Nanobody recognition of an ArsD repressor

The target was the arsenical resistance operon transcriptional repressor ArsD from the Asgard group, possibly a single domain of it.

Target sequence: MKDIKKRKHKMNELIIFEMDLTGGTCGFPAPIPGLKPADQIRNELIRRNRIINNLKSTFNIEIERIFLKNVSFLNNEIVKNFIFNQGIDAMPVFLLDGNKIVHHGSFPDLDIISQILSKEIPKKSE

Starting nanobody, numbered sequentially along the chain: QVQLQESGGGLVQAGGSLRLSCAASGSISVINSMGWYRQAPGKQREFVAISIEEINLMAGSVKGRFTISRDNAKNTVYLQMNSLEPEDTAVYYCNVWYEDIDYWGQGTQVTVSA

Every structure described here, and every gain, loss or neutral result, is a computed estimate rather than a measurement.

(1) Asn32Leu + Met58Leu made little difference to the calculation, and the starting nanobody remained the working design. In CDR1, Leu32 kept the contact with target Val71 but could not reproduce the hydrogen bond from Asn32 to the backbone of target Lys69. In CDR2, position 58 only grazed target Ile88 with either side chain. A salt bridge from binder Glu54 to target Lys80 also disappeared, at no evident net cost.

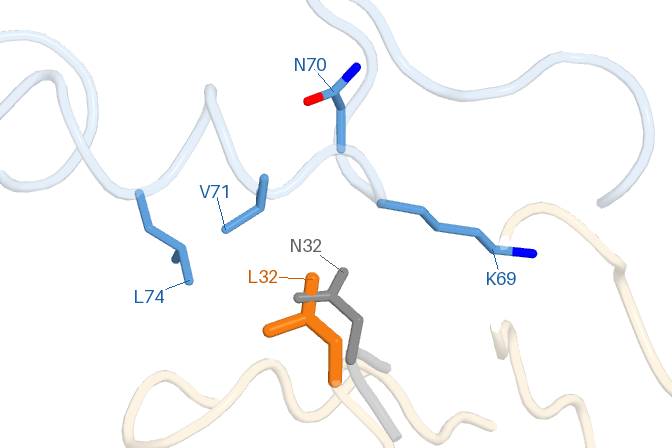
Asn32Leu near target Lys69, Asn70, Val71 and Leu74, with the old side chain in gray, the new one in orange and target residues in blue. The close-ups each come from a single predicted structure, whose polar contacts are dashed; the discussion ignores those that don't recur across predictions.

(2) Trp97Phe, in CDR3, was favored by the calculation and entered the working design. Both rings lay against target Lys69, whose long aliphatic stem offers a surface for nonpolar packing. The smaller ring may have fitted more comfortably, but the unchanged contact did not explain the gain.

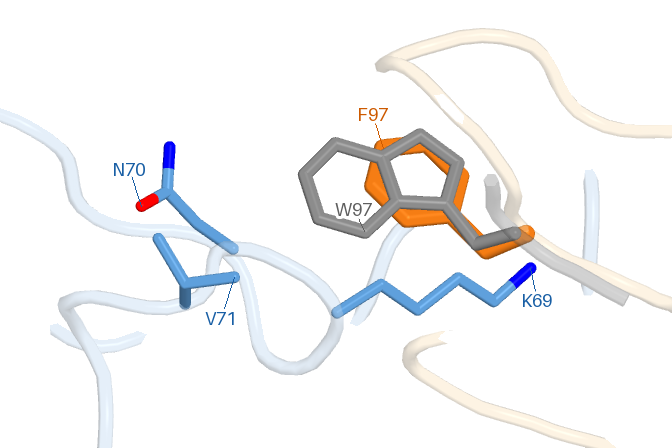
Trp97Phe beside target Lys69, Asn70 and Val71.

(3) The calculation disfavored Ser33Leu + Phe97Arg, which was set aside. Binder Ser33 had lightly touched target Lys69 and Phe97 had rested against it, but the variant could not be placed reliably on the target. Arginine might have been repelled by the lysine, or leucine might have crowded it; the two effects were not separable.

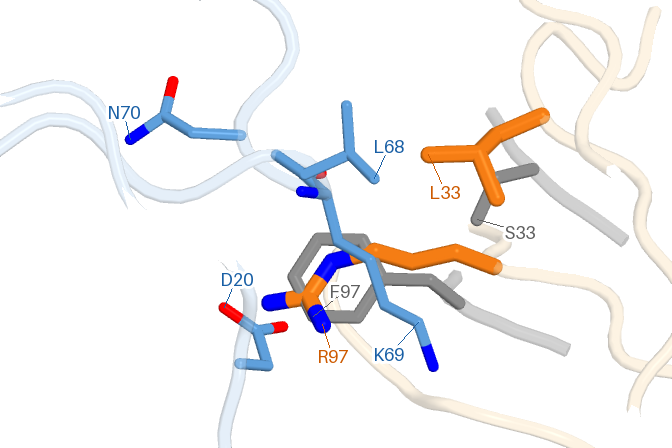
Phe97Arg and Ser33Leu with target Asp20, Leu68, Lys69 and Asn70.

(4) Ile52Tyr + Asp102Gln was strongly disfavored and was dropped. In the working design, Ile52 of CDR2 brushed target Leu68 and Leu74, while Asp102 of CDR3 formed a salt bridge with target Lys69 despite the nearby negative charge of target Asp20. No dependable binding mode emerged for the variant. Removing the charge that paired with Lys69, introducing a bulky ring at 52, or both could have been responsible.

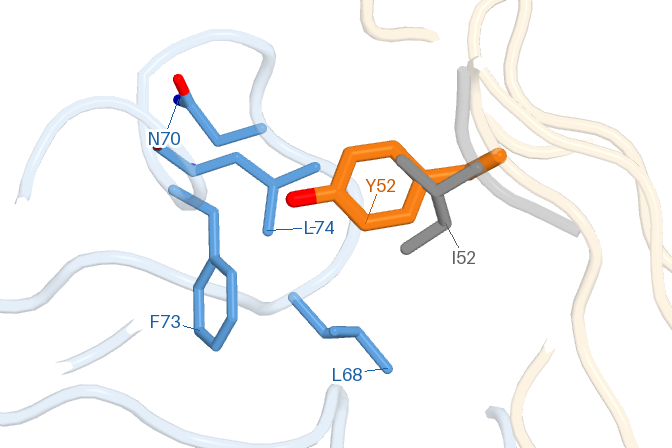
Ile52Tyr near target Leu68, Asn70, Phe73 and Leu74, with the variant superimposed on the earlier design's pose.

(5) Ile28Ser was neutral in the calculation and was not adopted. Neither side chain at this CDR1 position made a persistent contact with the target, which probably explains the indifference to size and polarity.

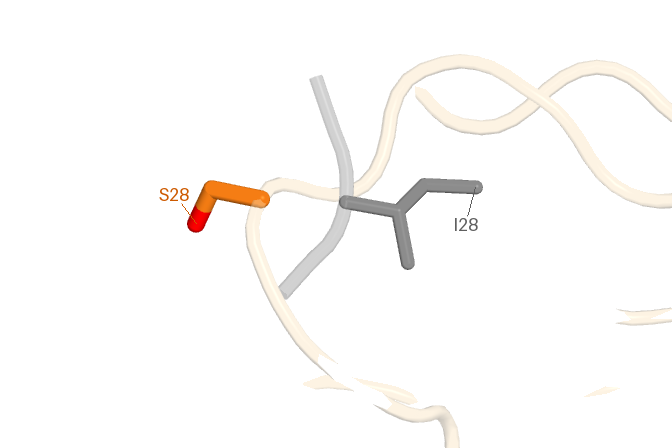
Ile28Ser, with the old binder superimposed on the new pose and no target residue close enough to be drawn.

(6) Ile55Trp + Asn95Tyr was strongly favored and became the working design. In CDR2, Ile55 had rested against target Leu74, whereas Trp55 spread across Leu68, Phe73, Leu74 and Lys80, a largely nonpolar patch well suited to a broad indole ring. In CDR3, Tyr95 exchanged the asparagine's hydrogen bond to target Lys69 for packing against it.

The pose shifted as well. Binder Ser33 gained a hydrogen bond to the Lys69 backbone, Phe47 reached target Leu68 and Ile52 reached target Val71, while binder Ile50 lost contact with Lys69. This variant alone could not apportion the credit between its replacements.

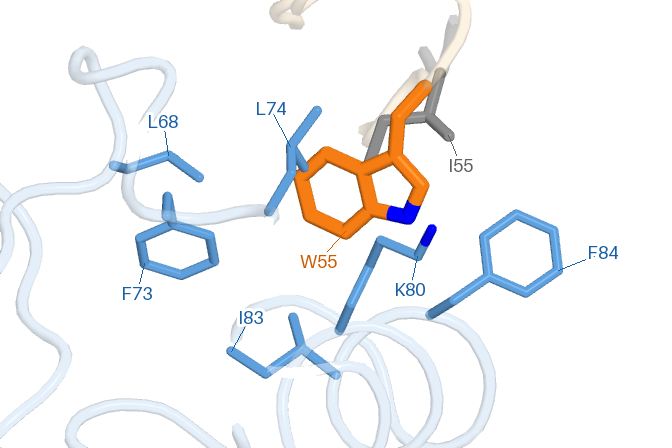
Ile55Trp among target Leu68, Phe73, Leu74, Lys80, Ile83 and Phe84.

(7) The calculation favored Ser33Thr + Glu53Lys, and both replacements were carried forward. Binder Thr33 preserved the hydrogen bond to the backbone of target Lys69 and added packing against that residue, plausibly through its extra methyl group. Binder Lys53 lay against target Val71 and Leu74, just as the glutamate had. The charge reversal produced no new salt bridge, and neither replacement's share of the gain was established.

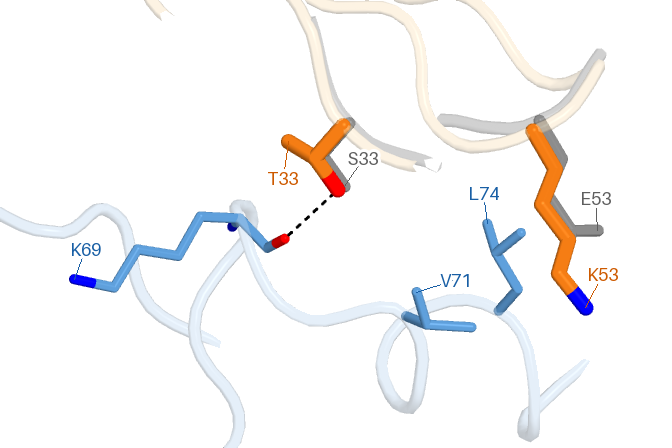
Glu53Lys and Ser33Thr with target Lys69, Val71 and Leu74.

(8) Thr33Asp was heavily disfavored, so threonine stayed. The hydrogen bond and packing between binder Thr33 and target Lys69 gave way to a complex too uncertain to interpret. An acid might seem a natural partner for lysine, but the hydrogen bond had been to the backbone. Aspartate lacks a hydroxyl donor and is costly to bury, either of which might account for the result.

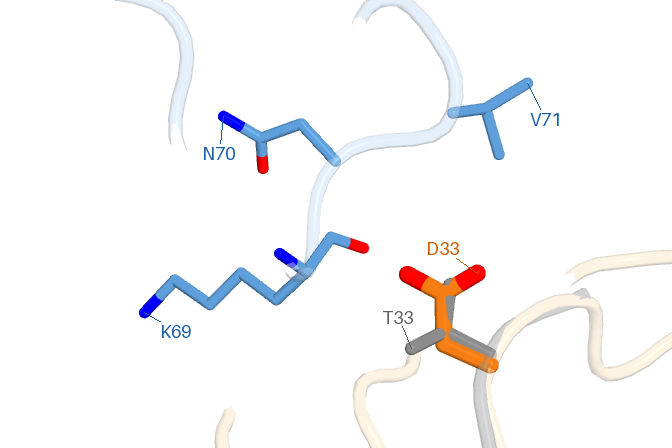
Thr33Asp near target Lys69, Asn70 and Val71, with the variant superimposed on the earlier design's pose.

(9) With Ala59Ile the calculation was essentially unmoved, and the working design kept alanine. This CDR2 residue had skimmed target Ile88, and isoleucine added only a glancing contact with target Cys26. The extra nonpolar bulk was apparently too peripheral to matter.

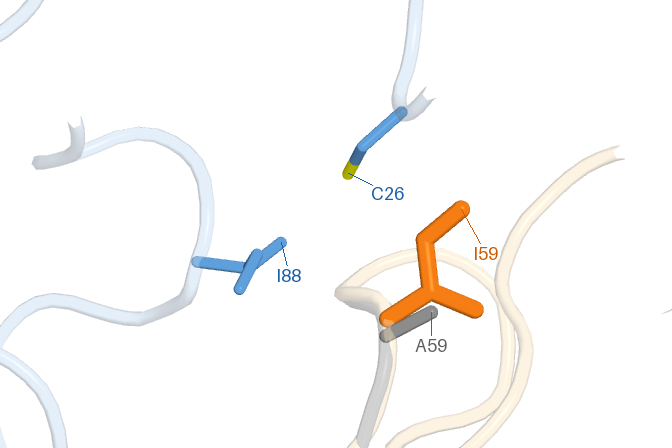
Ala59Ile near target Cys26 and Ile88.

(10) Trp55Leu was disfavored and was not retained. Binder Leu55 kept target Leu74 and reached Phe84, but gave up Leu68, Phe73 and Lys80. In the framework, Phe47 lost its packing with target Leu68 and Ile88, and Gln44 lost a hydrogen bond to target Thr25. The return of the salt bridge between binder Glu54 and target Lys80 did not compensate. As a lone replacement, it showed that tryptophan mattered here, probably by covering more of the patch.

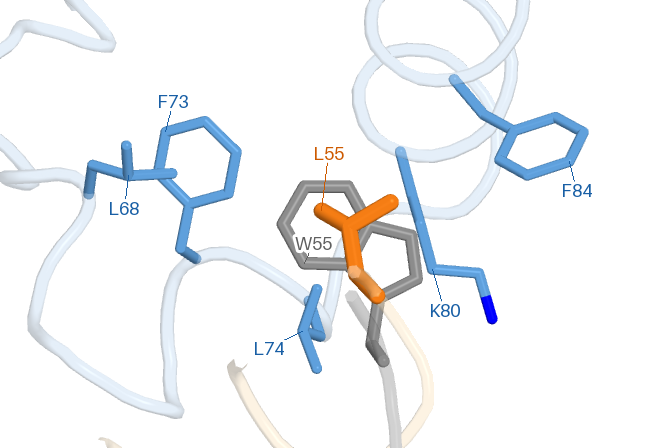
Trp55Leu with target Leu68, Phe73, Leu74, Lys80 and Phe84.

(11) Asn56Glu + Tyr95His was neither favored nor disfavored, leaving the working design unchanged. Position 56 in CDR2 remained in marginal contact with target Phe84. His95 lay against target Lys69 as tyrosine had, suggesting that either ring could serve. Binder Asp102 gained packing with Lys69, while binder Tyr37, Gln44 and Leu57 lost contact with target Gly24, Pro37 and Leu68, respectively.

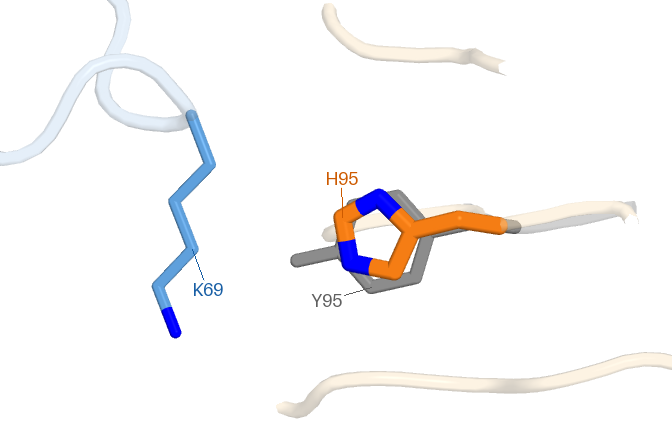
Tyr95His beside target Lys69.

(12) Asn56Tyr also gave a neutral result and was not taken up. Binder Tyr56 made fuller contact with target Phe84 than asparagine had, and binder Tyr37 reached target Met19. However, framework Gln44 and Arg45 lost their hydrogen bonds to target Thr25, and Gln44 parted from target Pro37. The gains and losses may have canceled.

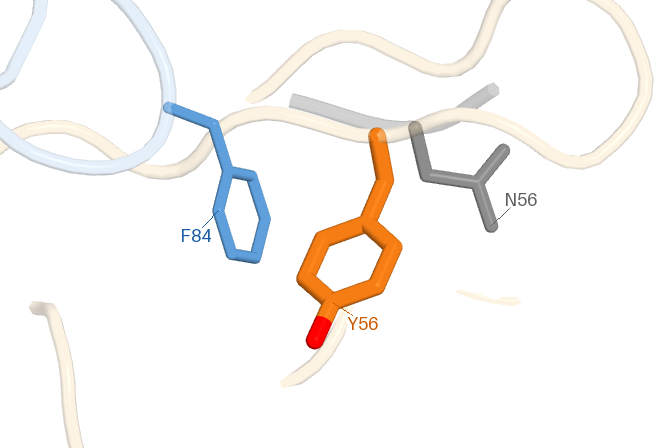
Asn56Tyr beside target Phe84.

(13) The calculation strongly disfavored Trp55Val + Phe97Ala, and the pair was discarded. Of the patch covered by tryptophan, binder Val55 retained only target Leu74, and Ala97 scarcely reached target Lys69. Binder Tyr37, Gln44 and Leu57 also lost their respective interactions with target Gly24, Thr25 and Leu68. Shrinking both aromatic side chains presumably left too much surface uncovered.

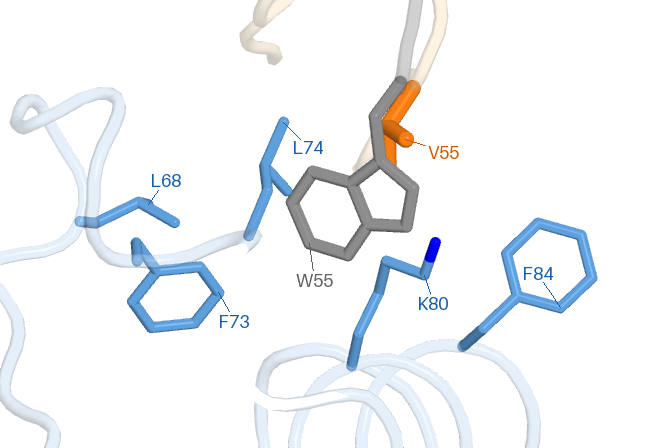
Trp55Val with target Leu68, Phe73, Leu74, Lys80 and Phe84.

(14) Trp55Val + Met58Tyr was disfavored and did not displace the working design. Binder Val55 again met only target Leu74, and the Gln44 bond to target Thr25 and the Leu57 contact with target Leu68 were again missing. Binder Tyr58 brushed target Ile88, where methionine had made no lasting contact in this pose. So light a touch seemed unable to offset the missing indole.

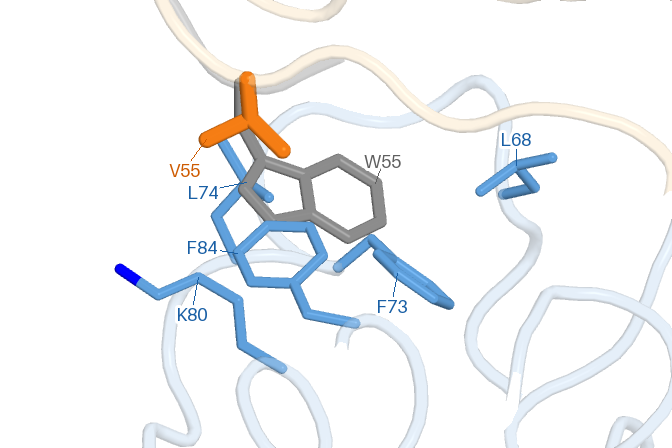
Trp55Val near target Leu68, Phe73, Leu74, Lys80 and Phe84.

(15) Trp55Val + Phe97Tyr was likewise disfavored and set aside. Binder Tyr97 kept the packing against target Lys69 and added a hydrogen bond to target Asn70. Val55, however, was still confined to target Leu74, binder Gln44 and Arg45 lost their bonds to target Thr25, and Leu57 left target Leu68. Since variants 13 to 15 shared Val55, the heavier penalty with Ala97 suggested that a ring at 97 was valuable.

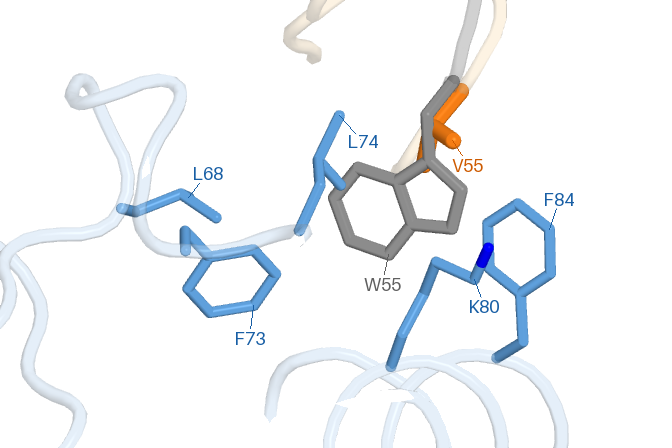
Trp55Val amid target Leu68, Phe73, Leu74, Lys80 and Phe84.

(16) The calculation disfavored Trp55Leu + Leu57Ile, and neither replacement was kept. Binder Leu55 contacted only target Leu74. Its CDR2 neighbor Ile57 held target Leu68 and Ile88 but lost Ile83, and the bond from binder Gln44 to target Thr25 was absent. Because Trp55Leu had been disfavored by itself, no separate penalty could be assigned to Ile57.

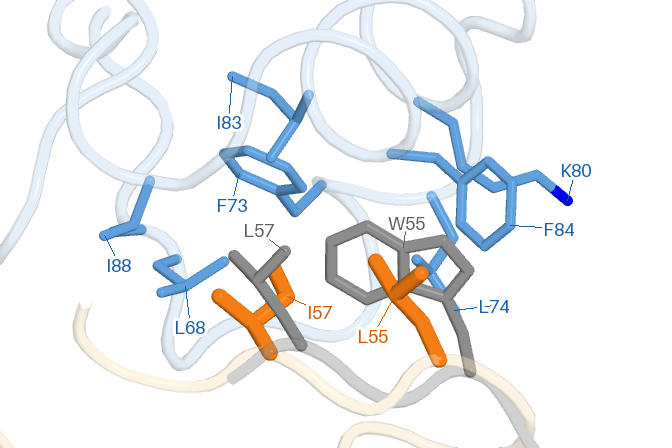
Trp55Leu and Leu57Ile with target Leu68, Phe73, Leu74, Lys80, Ile83, Phe84 and Ile88.

The best design overall was variant 7, carrying Ser33Thr + Glu53Lys + Ile55Trp + Asn95Tyr + Trp97Phe. The calculation strongly favored it over the starting nanobody and modelled its interface with confidence.

Final sequence: QVQLQESGGGLVQAGGSLRLSCAASGSISVINTMGWYRQAPGKQREFVAISIKEWNLMAGSVKGRFTISRDNAKNTVYLQMNSLEPEDTAVYYCYVFYEDIDYWGQGTQVTVSA

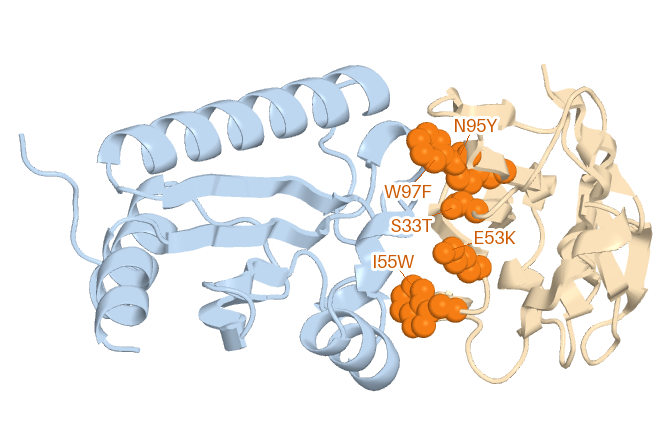
The whole final complex, with the target in pale blue, the binder in pale orange and side chains that differ from the start as orange spheres.

The predictions favored a binder that covered the nonpolar surface around target Leu68 and Leu74 while enclosing target Lys69. On the nonpolar surface, they preferred tryptophan at binder position 55, accompanied by Phe47, Ile50, Ile52 and Leu57. Around Lys69, the favored arrangement combined a small hydroxyl-bearing residue at 33, rings at 95 and 97, and the salt bridge from Asp102. Framework Tyr37, Gln44, Arg45 and Trp104 met the target loop from Gly23 to Thr25, although their own side chains were never varied.

The clearest choices to avoid were aspartate at binder position 33 and a smaller aliphatic residue at 55. Leu33, Tyr52, Gln102, and arginine or alanine at 97 were suspect, but appeared only in disfavored pairs. The replacements tried at the peripheral positions 28, 56, 58 and 59 offered no evident gain in predicted binding.